The chemical problem at this site is how to cover a patch of proline, leucine and alanine side chains while also accommodating the exposed backbone, histidines and charged groups around it. The target is a SIS domain-containing protein from Streptomyces, and the binder is a 67-residue minibinder that meets it with two helices.

Target sequence: MKTVTDTAHCDDLMKALETFREQGSLIERWGAELARRLSAGGRLLVAGNGGSAAQAQHLTAELVGRYRDDRAPFSALALHADTSSTTAIANDYGVQEVFARQTAAHGRPGDVLMLLSTSGASANLLAAADRAHRLGMTVWALTGRAPNPLHLAADDSLCVDAPVAATVQELHLVAVHMLCESFDQAVASGEPAATARAADHPADARDDGRPATSHRGDGRPAPSHRGDGRPGANGRAGARTEGRVDGARPDGPGGPAARPAGLPVGPRTVGTRPRRAEGDA

Starting binder: GKRPFTEDDREDLQAYKDATDVLRRNGSLTEEKKREILEWLKRDLGDLSDDEDARRRVREFRDDIRS

Backbone model:
Amino acid sequence: MKTVTDTAHCDDLMKALETFREQGSLIERWGAELARRLSAGGRLLVAGNGGSAAQAQHLTAELVGRYRDDRAPFSALALHADTSSTTAIANDYGVQEVFARQTAAHGRPGDVLMLLSTSGASANLLAAADRAHRLGMTVWALTGRAPNPLHLAADDSLCVDAPVAATVQELHLVAVHMLCESFDQAVASGEPAATARAADHPADARDDGRPATSHRGDGRPAPSHRGDGRPGANGRAGARTEGRVDGARPDGPGGPAARPAGLPVGPRTVGTRPRRAEGDA
Amino acid sequence: GKRPFTEDDREDLQAYKDATDVLRRNGSLTEEKKREILEWLKRDLGDLSDDEDARRRVREFRDDIRS
């Protein structure tokens, strides 16, 4: 067995970080802008393939949940995470449409679509960018080396200059955390009333008939009554409420998706139902 | 030197064409972005070996960007 120096990967990361640090003002600007848009009722849609999908849901979890300090939730959706939609769209419209069609369903003028791609050349992400622009959305991209097609197509982009896709993905996660910090700082200093309105309307009047009574095993995972994914650190505690959900822990795998060979992995089943309006291909 | 036109090159070229279509549809194909595309073409596809079909595809796209 040969001795492996595990530090080569770390050295690659340290080298990429040297130029990456110059992107801090971009990330700060994105955080402040996202804070303004989401506080005004906007929505963030996020998409990526493979390991970049894991990063996409990591970001949305930090906004719907929290990054560090408690605060109101904000609307953010990772498009791959609706697996029923993703598989149905891939089957009926083709893999190129899996994010574009969801963007058309969820995106509104002024919303942000953020796309993550180590290669910057994934066709389904370019299709989503096109659809987002036709809906009046703003498109931001996290990519690898510039130039690349997604960097060119987006309204703004953060391009990581590293030769290895794994390193690019790692720096994307660094960027996600820095963005969350900038976002939280901007929310805290702006405290806008609009945020309360968007989060607040789901009628705590409880008229939606969903009794928490539960015999439903799903709403509450058997775990605990004090589903405290709580950092017992803050004094909110106490009496515990009910936990919500399953805590989809994203332990995103530092994905091997190094090869965005992006080649048509999905079958091209276009045209299965050329109903009216089938502009299809 | 000269090198072959690979399947990855073909996919990259198509992805750049798709990105250009997006930029034109929303009025954002600026002179700066045109220069970036032309620089990529020269750097990565400027020395293709004798594959006339590949060279024609590159030339057609370059001319399209310059127009």

Every structure and every change in binding described here is computed from a model of the interface, and none is measured.

At the start, the binder's first helix lays Ala15, Tyr16 and Ala19 against target Pro149, while binder Arg25 forms a salt bridge with target Asp130. Target Leu152 is shared between binder Tyr16 and Leu23 on the first helix and Lys33, Glu36 and Ile37 on the second. Each variant is compared with the parent, meaning the best design up to that point.

The variant p.Tyr16Phe/p.Glu36Gln is predicted to be beneficial and becomes the parent. On the first helix, Phe16 keeps the tyrosine's packing against target Asn148, Pro149 and Leu152, but has no hydroxyl to bond to the backbone of target Pro147. On the second, Gln36 gives up the glutamate's hydrogen bond to target His151 and rests against Pro147 as well as Leu152. The binder shifts, and its Arg43 finds the backbone of target Ala146. The lost hydrogen bonds appear dispensable, though neither swap can be credited separately.

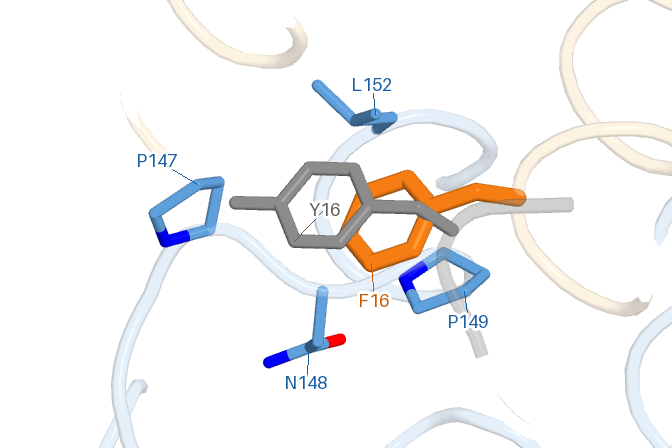
The p.Tyr16Phe swap beside target Pro147, Asn148, Pro149 and Leu152, with the old side chain in gray, the new one in orange and target residues in blue. Dashes in these pictures mark polar contacts in a single prediction; the discussion ignores those that don't recur across predictions.

With p.Val22Ile, predicted binding is improved, and the swap is carried forward. Valine on the first helix lies against target Asp130; isoleucine keeps that contact and extends to target Leu126. The extra carbon probably helps by covering more nonpolar surface. The gain comes despite a shift that costs binder Arg43 its hydrogen bond to target Ala146.

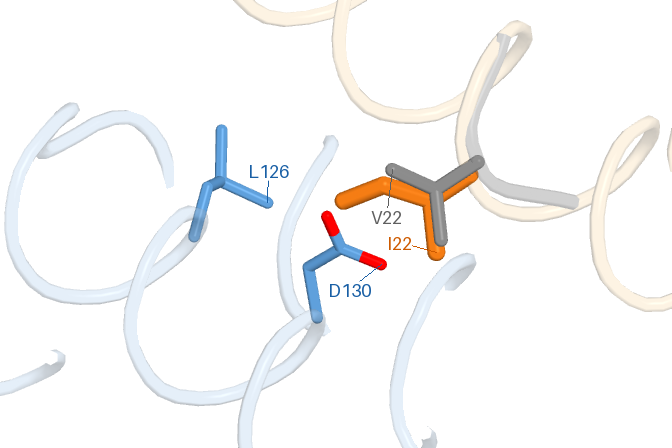
The p.Val22Ile swap with target Leu126 and Asp130, the old binder superposed on the new pose.

The combination p.Asp12Ile/p.Ile37Val/p.Asp44Pro is predicted to be deleterious. Ile12 only grazes target Ala121, as the aspartate does, and brushes Pro149. Shortening binder residue 37 loosens its contact with target Leu152, while residue 44 has no lasting target contact either way, although proline may disturb the second helix. Either effect could outweigh the packing that binder Phe16 and Leu23 gain as the pose moves.

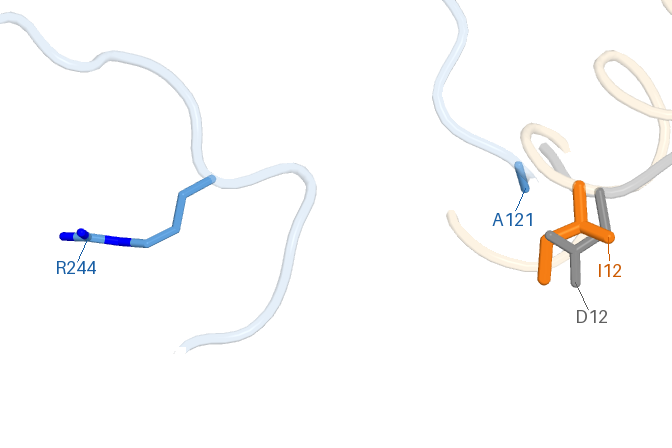
The p.Asp12Ile swap with target Ala121 and Arg244.

For p.Glu11Ser, predicted binding is essentially unchanged, so the parent stays. Neither side chain holds a contact with the target from this spot on the first helix, which suggests that the negative charge contributes little.

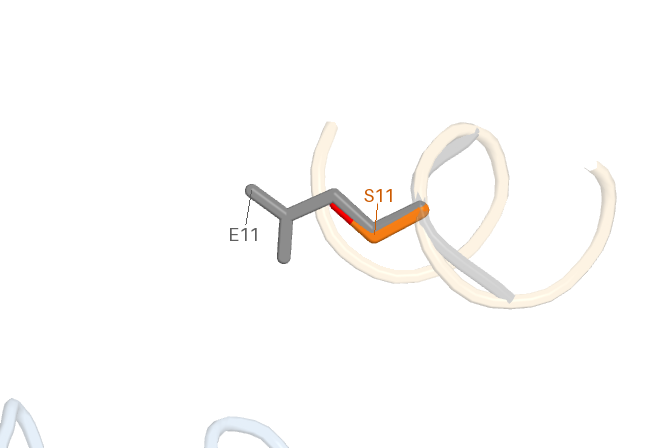
The p.Glu11Ser swap, with the old binder overlaid on the new pose and no target residue near enough to draw.

Predicted binding is reduced by p.Glu7Gln/p.Ala15Ser/p.Ala19Gln. Binder residue 7 stays clear of the target. Ser15 keeps the alanine's packing and adds a hydrogen bond to the backbone of target Ala121, and Gln19 reaches beyond target Pro149 to Ala153. The binder moves, however, and although its Arg43 gains contacts, its Leu23 leaves target Leu152 and its Arg25 loses the salt bridge to Asp130. Larger, polar groups on this closely fitted face may push the helix out of place.

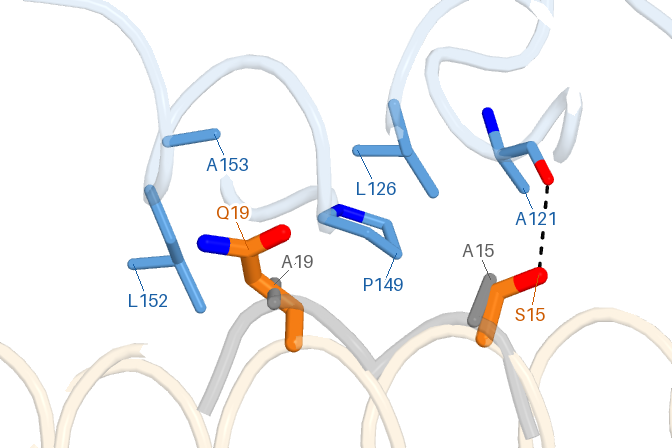
The p.Ala15Ser and p.Ala19Gln swaps among target Ala121, Leu126, Pro149, Leu152 and Ala153.

On the second helix, p.Trp40Ile is predicted to be deleterious. The tryptophan makes only glancing contact with target Pro147, whereas isoleucine packs against it, and the shifted pose brings binder Ile22 and Leu23 onto target Ala153. These contacts do not explain the loss. The large ring may help support the binder's own fold.

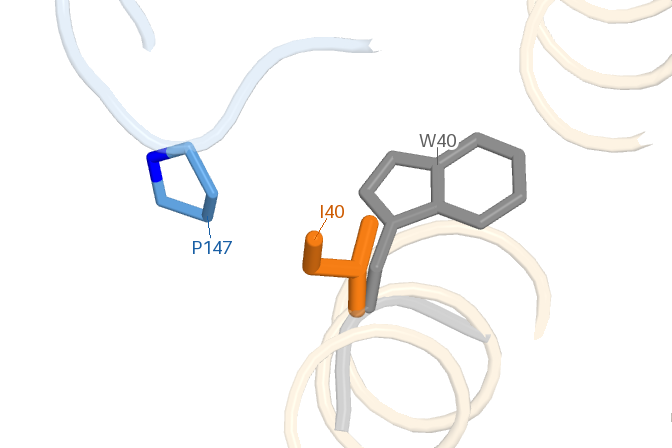
The p.Trp40Ile swap next to target Pro147, with the old binder placed on the new pose.

The variant p.Phe16Ile/p.Ala19Lys/p.Asp44Glu is predicted to be strongly deleterious. It cannot be placed on the target reliably, so its contacts are unknown. In the parent, binder Phe16 and Ala19 both cover target Pro149, while Asp44 makes no stable target contact. A branched side chain at 16 and a long, charged one at 19 could each spoil that close nonpolar fit.

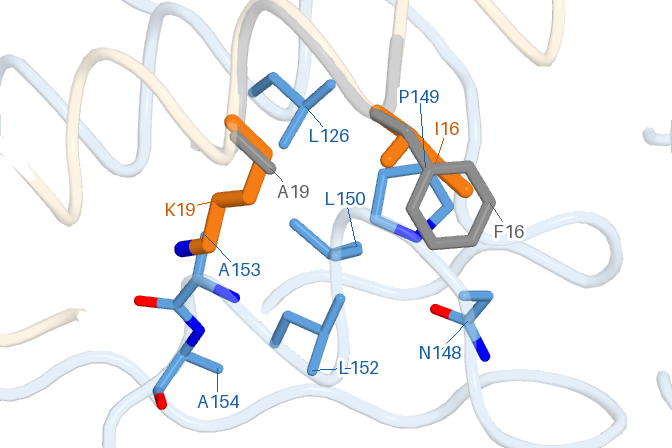
The p.Phe16Ile and p.Ala19Lys swaps near target Asn148, Pro149, Leu152 and Ala153, with the variant superposed on the parent's pose.

With p.Ile37Leu, predicted binding is reduced. Leucine still meets target Leu152, but the binder shifts, its Lys33 no longer packs on Leu152, and its Gln36 slips off target Pro147. Since the two side chains are isomers, shape is the likely cause: moving the branch point seems to change how the second helix sits.

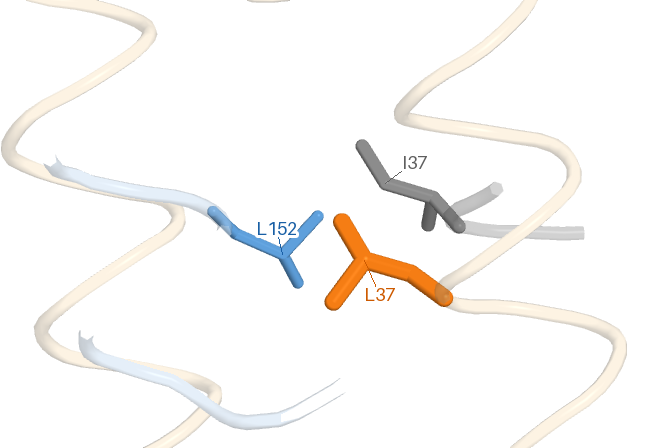
The p.Ile37Leu swap against target Leu152.

The set p.Glu11Pro/p.Asn26Arg/p.Arg43Leu is predicted to be deleterious. Where the parent's Asn26 only skims target His133, Arg26 lies against it and forms a salt bridge with target Asp155. Meanwhile, Leu43 loses the arginine's light contact with the target loop from Arg145 to Pro147. Pro11 makes no steady contact and removes a backbone hydrogen-bond donor from the first helix. The new salt bridge looks favorable, so the cost may lie with the other swaps.

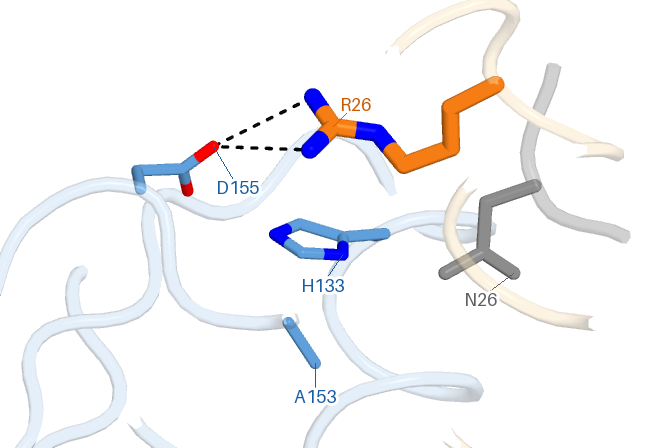
The p.Asn26Arg swap with target His133, Ala153 and Asp155.

Predicted binding is sharply reduced by p.Leu23Gln/p.Ile37Phe/p.Asp44Val, and no dependable pose emerges. In the parent, binder Leu23 and Ile37 both press on target Leu152, while Asp44 lies outside the interface. Making one partner polar and the other bulky plausibly disrupts the packing around that leucine, though the individual effects cannot be separated.

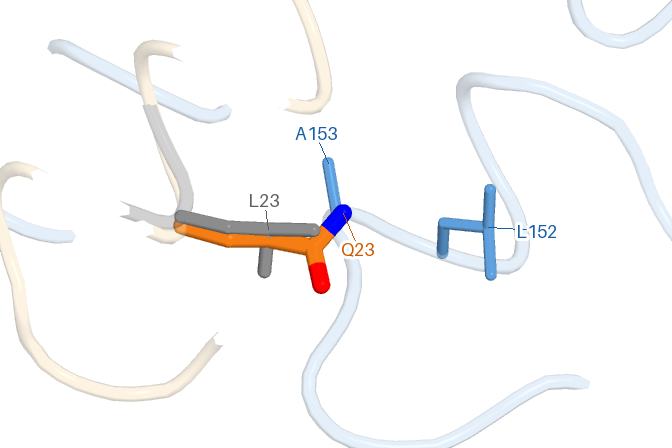
The p.Leu23Gln swap by target Leu152 and Ala153, with the variant overlaid on the parent's pose.

The charge reversal p.Glu11Lys is predicted to be neutral and is not kept. Like glutamate and serine, lysine finds no lasting partner on the target, so charge at this binder position seems to matter little.

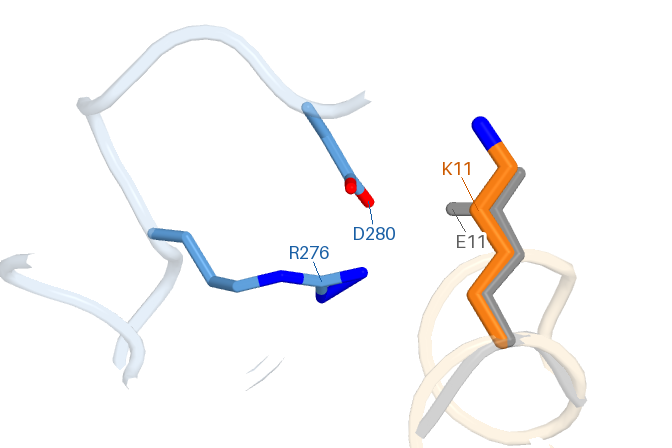
The p.Glu11Lys swap near target Arg276 and Asp280, the old binder superposed on the new pose.

For p.Glu7Asp/p.Lys33Asn, predicted binding is reduced. Binder residue 7 remains out of contact. On the second helix, Lys33 both packs on target Leu152 and donates a hydrogen bond to its backbone; Asn33 keeps only the packing, probably because it is too short. A new salt bridge between binder Asp12 and target Arg273 in the shifted pose does not appear to compensate.

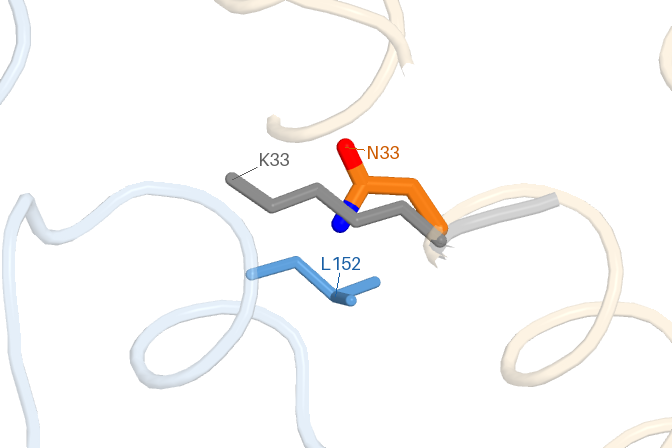
The p.Lys33Asn swap at target Leu152, with the old binder placed on the new pose.

The pair p.Ile37Leu/p.Arg43Trp is predicted to be strongly deleterious. Leu37 again touches target Leu152 while binder Gln36 loses target Pro147, and Trp43 gives up the arginine's light contact with the target loop. Binder Phe16 and Ile22 gain some packing, but the result falls below that of p.Ile37Leu alone. Tryptophan therefore seems to add its own cost, perhaps because a rigid ring cannot follow the loop as arginine can.

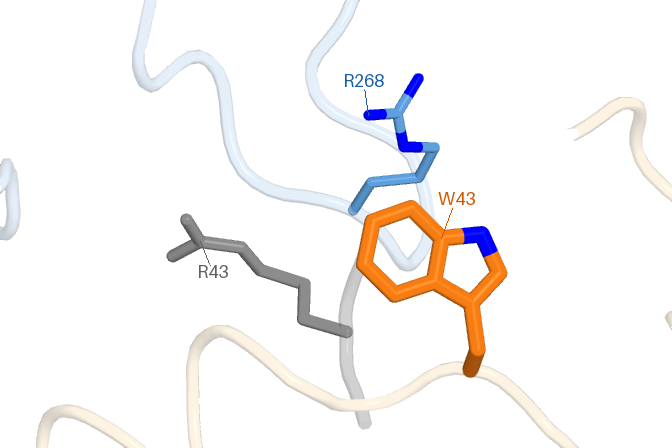
The p.Arg43Trp swap with target Arg268, the old binder overlaid on the new pose.

By itself, p.Glu7Gln leaves predicted binding about the same, and the parent is retained. The pose moves, but neither side chain engages the target. This suggests that the earlier loss with p.Glu7Gln/p.Ala15Ser/p.Ala19Gln comes from replacing one or both alanines.

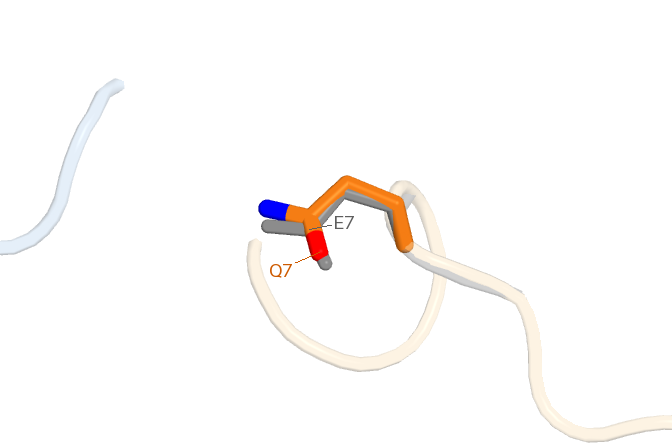
The p.Glu7Gln swap, with the old binder superposed on the new pose and no target residue close enough to show.

The variant p.Glu11His/p.Phe16Met/p.Asn26Arg is predicted to be beneficial and takes over as the parent. Unlike the glutamate, His11 hydrogen-bonds to the backbone of target Ala121. Flexible Met16 preserves the packing on target Asn148, Pro149 and Leu152, and Arg26 again lies on target His133 and pairs with Asp155.

As the pose adjusts, binder Asp8 reaches target Arg276, Ile22 reaches Ala153 and Glu39 reaches Pro147, while binder Lys33 and Ile37 stop packing on Leu152. New polar anchors toward both ends of the first helix could explain the gain, but no swap is isolated, and Arg26 also appears in a variant that fares worse.

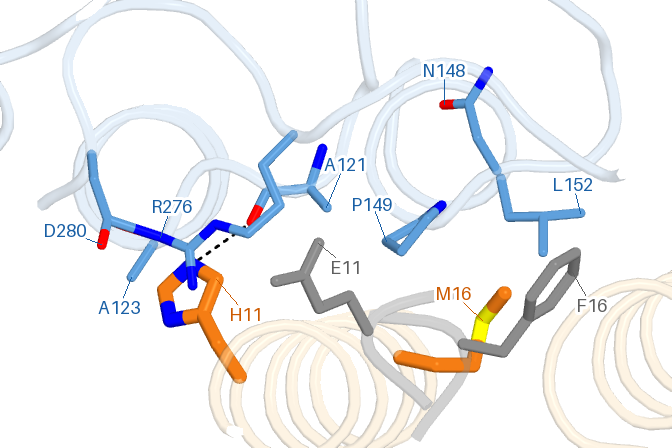
The p.Phe16Met and p.Glu11His swaps with target Ala121, Asn148, Pro149, Leu152 and Arg276.

With p.Met16Ile/p.Arg43Glu, predicted binding is greatly reduced. Ile16 keeps only a faint contact with target Pro149, abandoning Asn148 and Leu152. In this parent, binder Arg43 hydrogen-bonds to the backbone of target Ala146 and Pro147 despite the nearby positive charge of Arg145. Glutamate cannot donate those bonds and loses contact altogether. Binder Gln36 and Glu39 also come away, although Ile37 and Trp40 gain packing. Both variants with Ile16 fare poorly, hinting that branching close to the backbone fits badly here, but each carries other swaps.

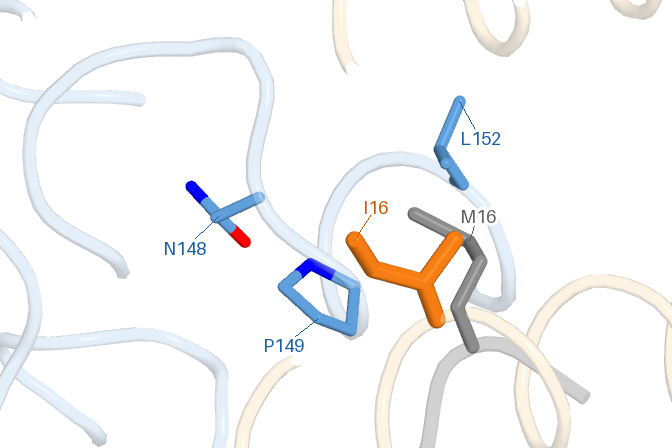
The p.Met16Ile swap beside target Asn148, Pro149 and Leu152.

Near the beginning of the first helix, p.Glu7Val/p.Asp9Phe/p.Asp12Glu is predicted to be deleterious. Binder residues 7 and 9 have no steady target contact before or after, and Glu12 still grazes target Ala121 but no longer Pro149. The clearest change is next door, where binder Asp8 loses its packing and salt bridge with target Arg276. Swapping nearby acids for hydrophobic residues may unsettle that pairing.

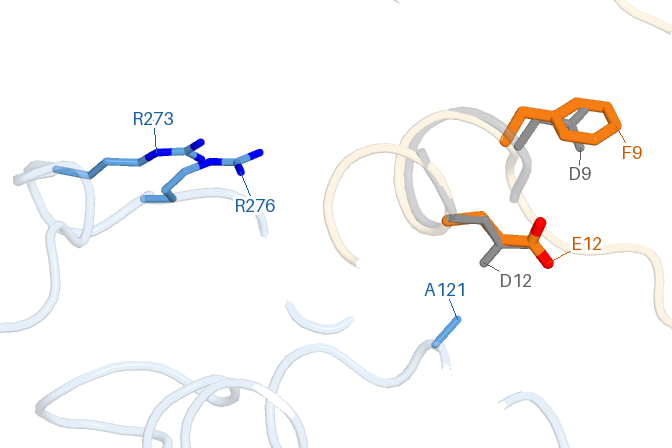
The p.Asp12Glu and p.Asp9Phe swaps near target Ala121, Arg273 and Arg276.

The best design overall is thus p.Glu11His/p.Phe16Met/p.Asn26Arg, built on the earlier gains. Relative to the start it reads p.Glu11His/p.Tyr16Met/p.Val22Ile/p.Asn26Arg/p.Glu36Gln. Its predicted binding is greatly improved, and its interface is modelled with confidence.

Final binder: GKRPFTEDDRHDLQAMKDATDILRRRGSLTEEKKRQILEWLKRDLGDLSDDEDARRRVREFRDDIRS

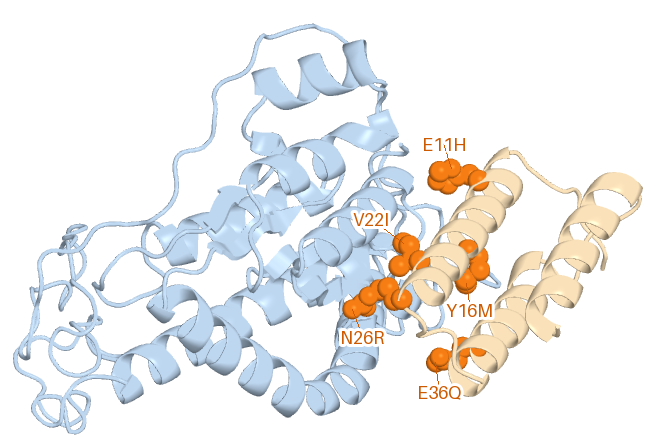
The whole final complex, with the target in pale blue, the binder in pale orange and the side chains that differ from the start as orange spheres.

The predictions favor a close, largely nonpolar fit over target Pro149 and Leu152. That means methionine or phenylalanine at binder position 16, small alanines at 15 and 19, and leucine at 23, with isoleucine at 22 extending the cover to target Leu126. On the second helix, they favor keeping Ile37 and Trp40, with Gln36 lying against target Pro147 and Leu152.

Around that core, the favored design offers hydrogen-bond donors to the target backbone: binder His11 to Ala121, Lys33 to Leu152, and Arg43 to Ala146 and Pro147. It also matches charges, pairing binder Arg25 with target Asp130, Arg26 with Asp155 and Asp8 with Arg276. Binder positions 7 and 11 tolerate the polar swaps tried singly.

The predictions argue most directly against leucine at 37 and isoleucine at 40. With less certainty, because the swaps come in groups, they also disfavor isoleucine at 16, larger or polar residues at 15 and 19, a polar residue at 23, a shortened Lys33, replacement of Arg43 and prolines within the helices.